The binder covered a largely hydrophobic surface of a cupin type-1 domain-containing protein from Malvoideae, formed mainly by β-strands and bordered by loops and helical segments. It was a 69-residue minibinder that met this surface with three helices. No experiment was involved: every structure and every verdict on binding given here was computed.

Target sequence: MSSHEEGSKGGGLWPFGSESKSESAFNLFRKRQPSHCNRYGQLFEVEEDEFKGLKDFDLRVSYVNITKGCMSAPFYNSRAIKIAIVVKGEGYFEMVSPPVSPKSSQEDSAGRKSGSRYQKISSRLRSDTVFVVPAGHPFVTVASRNNNLEILCFEVNIENNVRYLLAGEGNYVQQFEKEAKELAFKSKEEEVDRIFGNQDEEFFFPGPRQQRGRYYE

Starting binder sequence: MNEFSDEVLAFFMRILREYGPGVVERMIAAADPLFPEEIQEQVRRVLRELQRRAEAIDDPDEFFREYLN

Co-folded model of the target and the binder:
């Protein structure tokens, strides 16, 4: 029999991560520095070479904790395939992909001849939901306003993978030269840089307002 | 318990084909030391069910071919 006695007269007033409330999955990760961390979320990552006997799979394991009402940056992986399991909380994800099973179901009544036709895939997220993000598929995840969204991810084919961020610090749009940016957006470089530089957070952002009508999109 | 879309199943089948059927147990082995027992059980349950569903597809070559990139 063990008895725990806790004199709760602590001096610290920094309840970082709400550790008393969070028996969360990433408690084992707290011995490690996060790859990205701000007010809006945390990302912890461990690569395969830290796992004995798993070097042949080119695998990364990660844990994402998105603060309630917040979102992850939109990005795509250049090589890695992500399998994500929602551990706790609720939210949604959106992903943009080419058609995988091209039914001609998208013929609209206007008869317009569109160029490329992206397929948007979205789903509500809750505990035990699984989603997959193939390489080259931009996606976002958004936590509900009620709970943090906690996701465990496996990424395979991680060697030489690069994240291409659309927004936030390090986004790829701002890496282009002046003429390319001005032609692509039909705007002066200063305006392009203002728009894409306005969000200067890294990897996690304040989220959109969530309304019932938004989920019908 | 889990609803897996055709897209999820198709991409998971790609992983099974590329890395072999043992990949699920290796993913579980990689995750287990990082998480408390409750999460370990959740991950094992979800990944094993996903594998079972993917392996139960009647015509896997035709199903996979529809999702070739």
């Amino acid at each position: 029999m063990s008895s725990h006695e806790e004199g709760s007269k602590g001096g610290g007033l920094w309840p970082f991560g709400s550790e008393s409330k969070s028996e969360s999955a990433f408690n084992l990760f707290r011995k490690r520095q996060p790859s990205h961390c701000n007010r809006y979320g945390q990302l912890f990552e461990v690569e395969e070479d830290e796992f004995k006997g798993l070097k042949d799979f080119d695998l990364r394991v990660s844990y994402v904790n998105i603060t309630k009402g917040c979102m992850s940056a939109p990005f795509y992986n250049s090589r890695a395939i992500k399998i994500a399991i929602v551990v706790k909380g609720e939210g949604y994800f959106e992903m943009v992909s080419p058609p995988v099973s091209p039914k001609s179901s998208q013929e609209d009544s206007a008869g317009r001849k569109s160029g490329s036709r992206y397929q948007k895939i979205s789903s509500r997220l809750r505990s035990d939901t699984v989603f997959v993000v193939p390489a080259g598929h931009p996606f976002v995840t958004v936590a509900s306003r009620n709970n943090n969204l906690e996701i465990l991810c496996f990424e395979v084919n991680i060697e030489n993978n690069v994240r291409y961020l659309l927004a936030g610090e390090g986004n790829y749009v701002q890496q282009f030269e002046k003429e390319a940016k001005e032609l692509a957006f039909k705007s002066k470089e200063e305006e392009v840089d203002r728009i894409f530089g306005n969000q200067d957070e890294e990897f996690f952002f304040p989220g959109p307002r969530q309304q019932r009508g938004r989920y019908y999109e | 318990m889990n609803e897996f879309s055709d897209e999820v199943l198709a991409f998971f089948m790609r992983i099974l084909r590329e890395y072999g059927p043992g990949v699920v147990e290796r993913m579980i082995a990689a995750a287990d030391p990082l998480f408390p027992e409750e999460i370990q059980e959740q991950v094992r349950r979800v990944l094993r069910e996903l594998q079972r569903r993917a392996e139960a597809i009647d015509d896997p070559d035709e199903f996979f071919r529809e999702y070739l990139n």

In the starting model, helix 1 of the binder lay against target I83, V132 and V156, helix 2 against target F51, F57 and F154, and helix 3 against target I85, V87 and D128. Each mutant was built from, and compared with, the best design so far, called the working design. Mutations always refer to the binder.

F4S replaced a phenylalanine in the loop before helix 1 that rested on target V130. The mutation was predicted to destabilize the complex, and the mutant could not be placed on the target with confidence. Serine is small and polar, and probably left the valine uncovered.

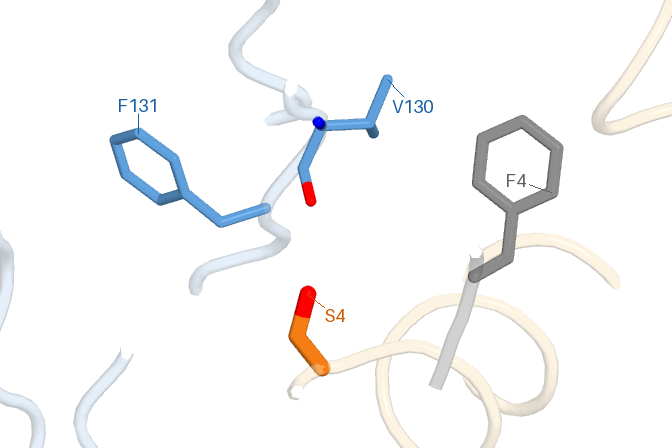
F4S laid onto the earlier design's pose near target V130 and F131, with the old side chain gray, the new one orange and target residues blue, as in all close-ups. Each close-up shows one of several predicted models, with close polar atoms joined by dashes; the text counts only contacts that most of the models share.

In helix 2, M27E altered a methionine that lay against target F154. A less stable complex was predicted, again without a reliable pose. Burying a carboxylate among nonpolar side chains means stripping it of water, a likely cost here.

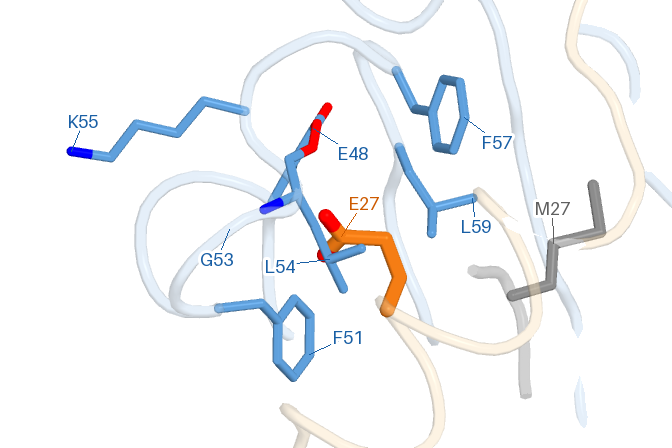
M27E laid onto the earlier design's pose, near target F51, L54, F57 and L59.

F4K/F11K changed two aromatic residues, F4 on target V130 and F11, in helix 1, on target V132 and P134. The pair was predicted to destabilize the complex and gave no dependable binding mode. Charged lysines were presumably poor substitutes on these nonpolar patches, although their separate effects were unknown.

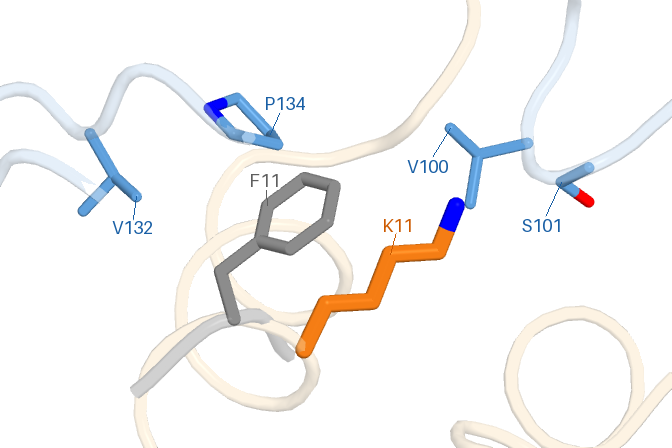
F11K laid onto the earlier design's pose, near target V100, V132 and P134.

F4W/I39L enlarged the ring over target V130 and reshaped a helix 3 residue that touched target A25 and V87. The prediction was for destabilization, with the binder's position uncertain. Both residues remained hydrophobic, so shape may have mattered at one or both sites.

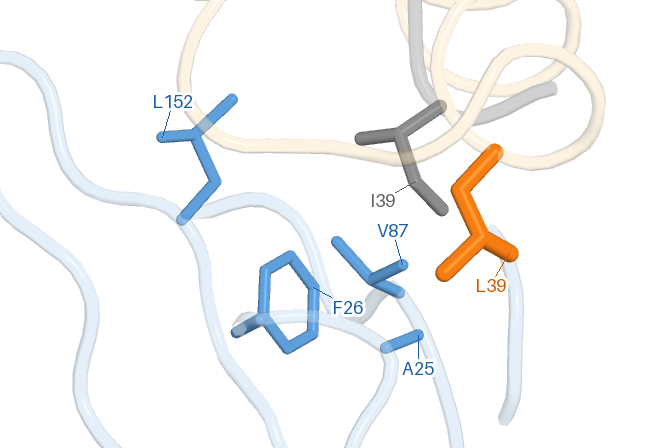
I39L beside target A25, F26, V87 and L152.

M27L exchanged the methionine on target F154 for leucine. It was predicted to stabilize the complex and became the working design. L27 kept that contact and also reached target F57 and L59; elsewhere, binder E7 gained a contact with target I121, and binder F35 with target V61. The branched tip of leucine may have fitted this hydrophobic pocket better in this background.

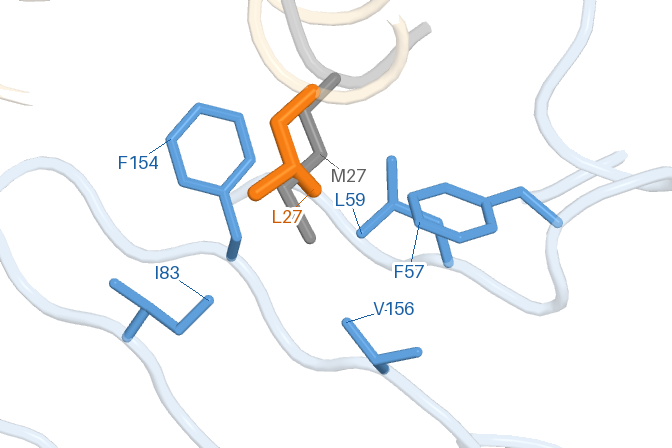
M27L among target F57, L59, I83, F154 and V156.

E7R/A31N combined a charge reversal in helix 1, where E7 touched target I121, with replacement of the helix 2 alanine on target F154. Together they were predicted to destabilize the complex. Both new residues kept those partners, but binder L34 lost target F29. A polar amide beside the phenylalanine may have been unfavorable, though the arginine could equally have been responsible.

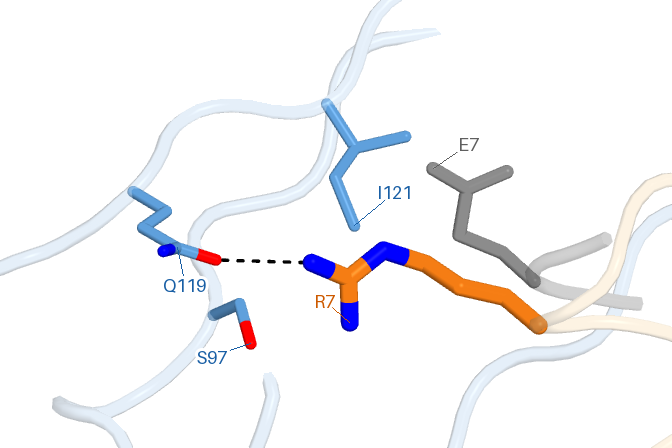
E7R near target S97, Q119 and I121.

Q42R removed a helix 3 glutamine that formed hydrogen bonds with target S127, D128 and the backbone of target V86. Strong destabilization was predicted, and no credible pose remained. Arginine might have paired with the aspartate, but it is longer and its side chain only donates hydrogen bonds, so it probably could not reproduce the amide's network.

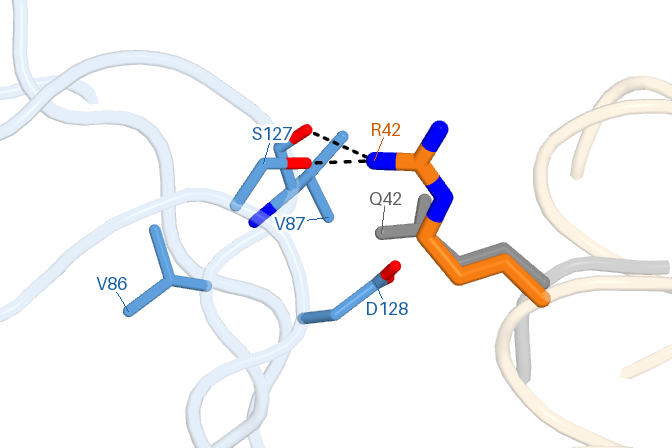
Q42R beside target V86, V87, S127 and D128.

F4I put an aliphatic residue in place of the ring on target V130. This was predicted to destabilize the complex greatly, leaving the binder's placement unresolved. Taken with F4S, the result suggested that the site needed the size or flat shape of phenylalanine as well as its hydrophobicity.

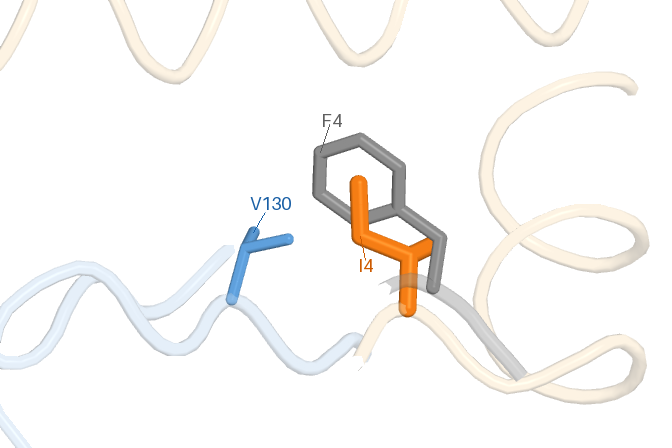
F4I next to target V130.

L27I/A30I changed two helix 2 residues, L27 against target F57, L59 and F154, and A30 against target F51. The predicted loss of stability was large, and the pose was unreliable. Isoleucine branches close to the backbone and may have crowded the interface at either position, besides favoring a helix less than the residues it replaced.

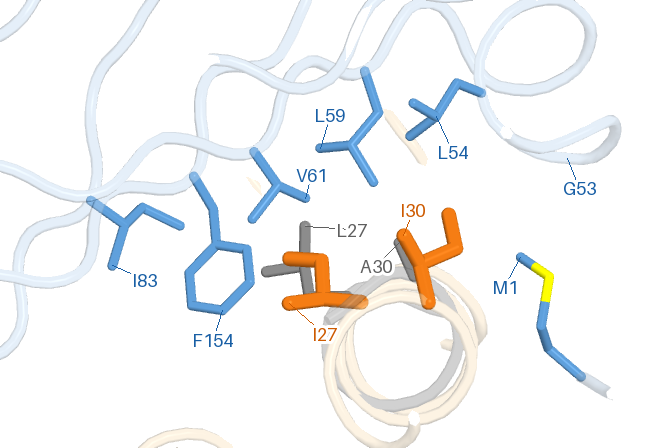
L27I/A30I near target L54, L59, V61, I83 and F154.

L50I modified a helix 3 leucine that only grazed target V130. It was predicted to destabilize the complex, and the working design remained the M27L mutant. The isoleucine made the same marginal contact, so the contacts did not explain the result.

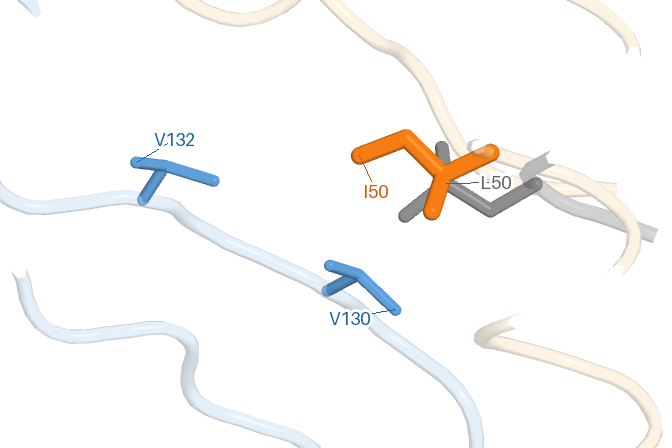
L50I near target V130 and V132.

P33A/E49D involved a helix 2 proline that brushed target L28 and a helix 3 glutamate with no persistent target partner. The pair was predicted to stabilize the complex greatly, and both mutations joined M27L in the working design. A33 lightly touched target A25, while D49 still had no steady contact, which hardly accounted for the gain. Replacing proline restores a backbone hydrogen-bond donor and may have helped helix 2 settle, but neither mutation was tested alone.

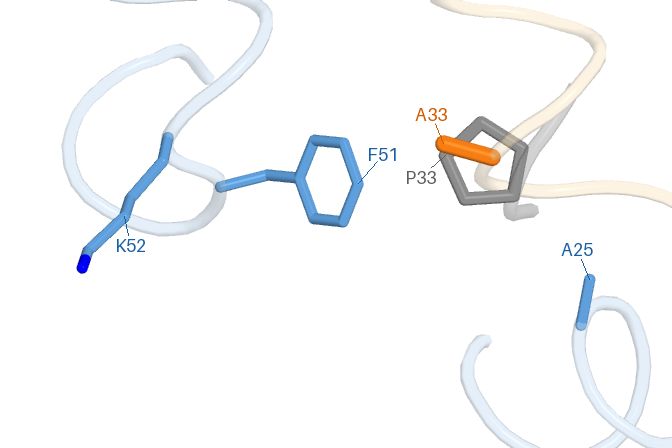
P33A near target A25, F51 and K52.

F35L shrank a residue in the loop between helices 2 and 3 that contacted target F29, V61, Y63 and L152. A much less stable complex was predicted. Leucine retained target F29 and L152 but missed V61 and Y63, and binder A31 lost target F154. The aromatic ring was apparently needed to span this pocket.

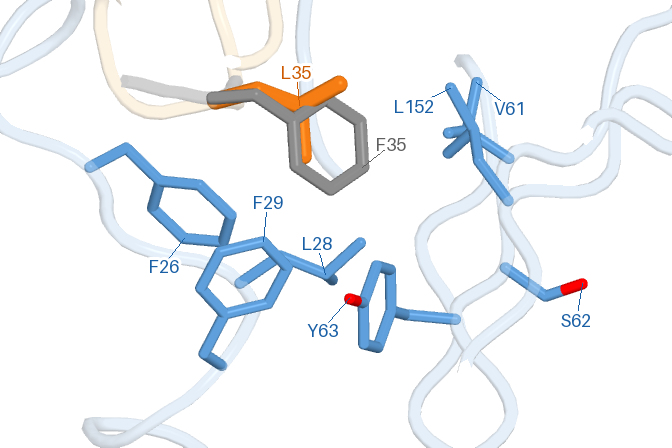
F35L among target F29, V61, Y63 and L152.

L27M restored the original methionine where leucine touched target F57, L59 and F154. Predicted stability was essentially unchanged, and leucine was kept. M27 lay against target I83 and F154, while binder A31 lost its contact with the latter. Both side chains thus seemed to suit the pocket, and the earlier advantage of leucine may have depended on the surrounding sequence.

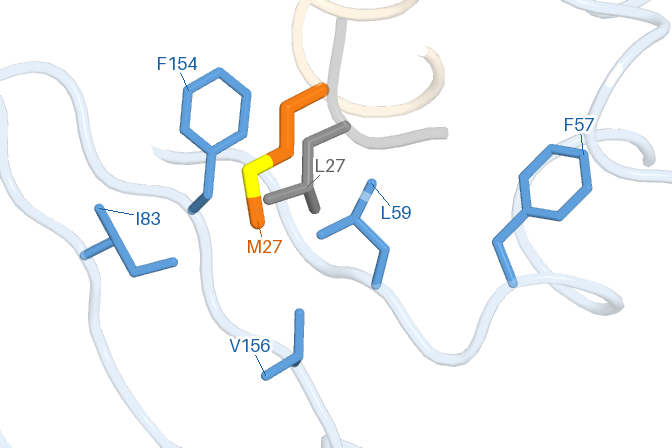
L27M among target F57, L59, I83, F154 and V156.

L27F/L34V enlarged the residue on target F57, L59 and F154 and shortened a helix 2 leucine that touched target V46, F51 and V61. The combination was predicted to destabilize the complex severely. F27 added target I83 and V156, but V34 held only target F51, the binder shifted, and its F35 lost target F29. The ring may have displaced the helix, or the valine may have left a gap; either way, the added contacts did not compensate.

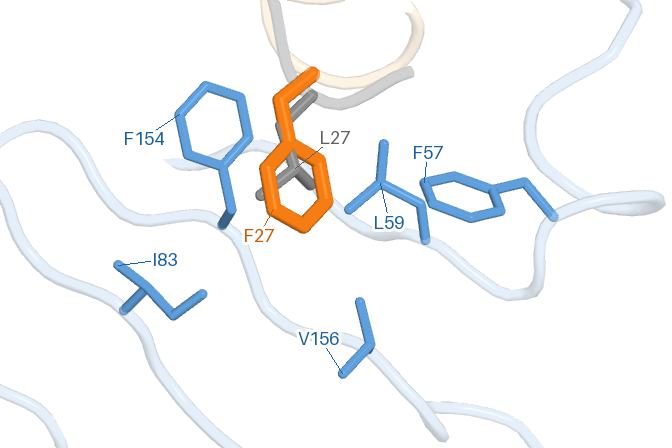
L27F among target F57, L59, I83, F154 and V156.

V46R replaced the binder's helix 3 valine, which sat against target I85 and D128. It was predicted to leave stability about the same and was not adopted. Arginine kept both contacts and formed a hydrogen bond to the backbone of target D128. Binder Q42 gained contact with target I85 but lost hydrogen bonds to target S127 and the V87 backbone, and binder V8 lost target V130. The gains and losses plausibly cancelled.

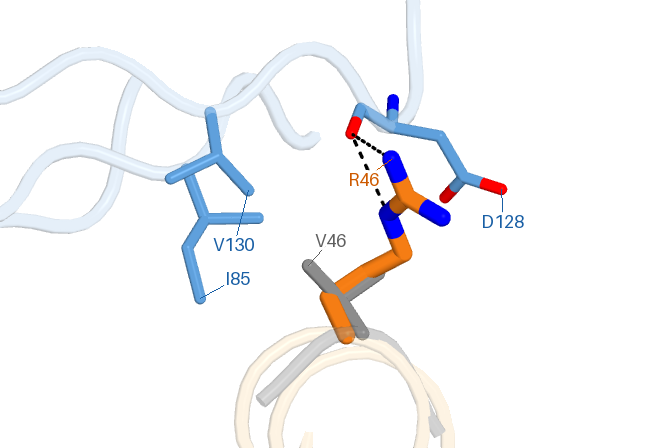
V46R beside target I85, D128 and V130.

Y19H substituted the helix 1 tyrosine resting on target V156. The complex was predicted to be destabilized, although histidine still touched that valine. A smaller, more polar ring may have covered it less well, but the contacts did not show this.

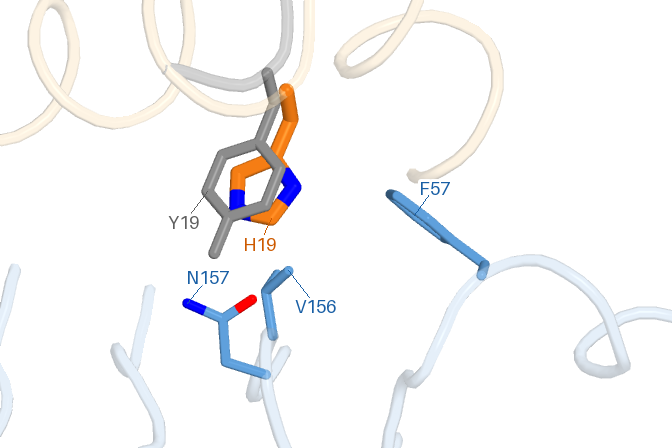
Y19H near target F57, V156 and N157.

L34M/P36I altered the leucine on target V46, F51 and V61 and a loop proline on target F26. No appreciable change in stability was predicted, so the working design stood. M34 preserved the leucine's partners and added target L54, while I36 touched target A25 instead of F26. Methionine probably supplied enough nonpolar length to fill the site, though opposing effects of the two mutations could not be excluded.

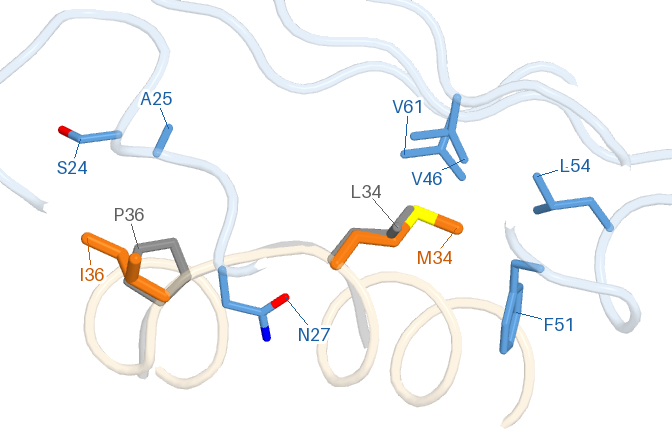
L34M/P36I near target A25, V46, F51, L54 and V61.

F11Y/V23F added a hydroxyl to the ring on target V132 and P134 and enlarged a helix 2 valine that touched target F57. This mutant was predicted to stabilize the complex and became the working design. Y11 kept both contacts, reached target M95 and I121, and formed a hydrogen bond with target S97. F23 lay on target I83 and V156 rather than F57. The new polar bond, fuller hydrophobic packing, or both could have produced the gain.

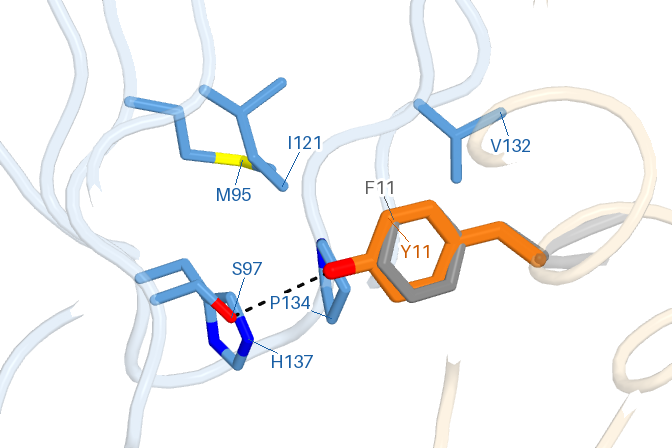
F11Y among target M95, S97, I121, V132, P134 and H137.

The best design overall therefore carried F11Y/V23F/M27L/P33A/E49D. It was predicted to form a far more stable complex than the starting binder, with a confidently modelled interface.

Final binder sequence: MNEFSDEVLAYFMRILREYGPGFVERLIAAADALFPEEIQEQVRRVLRDLQRRAEAIDDPDEFFREYLN

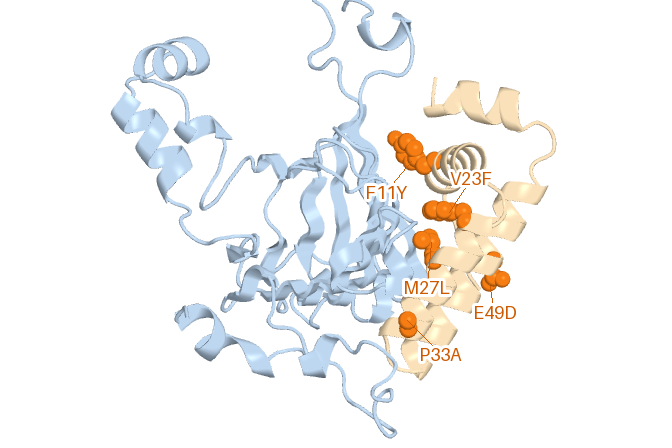
The whole final complex, with the target pale blue, the binder pale orange and side chains that differ from the start shown as orange spheres.

On this target, the predictions favored well-fitted hydrophobic side chains supported by a few hydrogen bonds. The clearest preferences were for binder F4 over target V130, binder F35 against target V61, Y63 and L152, and binder Q42 bonded to target S127, D128 and the nearby backbone. Binder position 27 suited leucine or methionine against target F154, position 34 a similarly long nonpolar residue, and position 19 tyrosine over histidine. Y11 with F23, and A33 with D49, were favored as pairs. The predictions argued against a charge at position 27, aliphatic replacements for F4 or F35, arginine at position 42 and isoleucine at position 50, and gave no reason to pursue extra contacts at the expense of existing ones.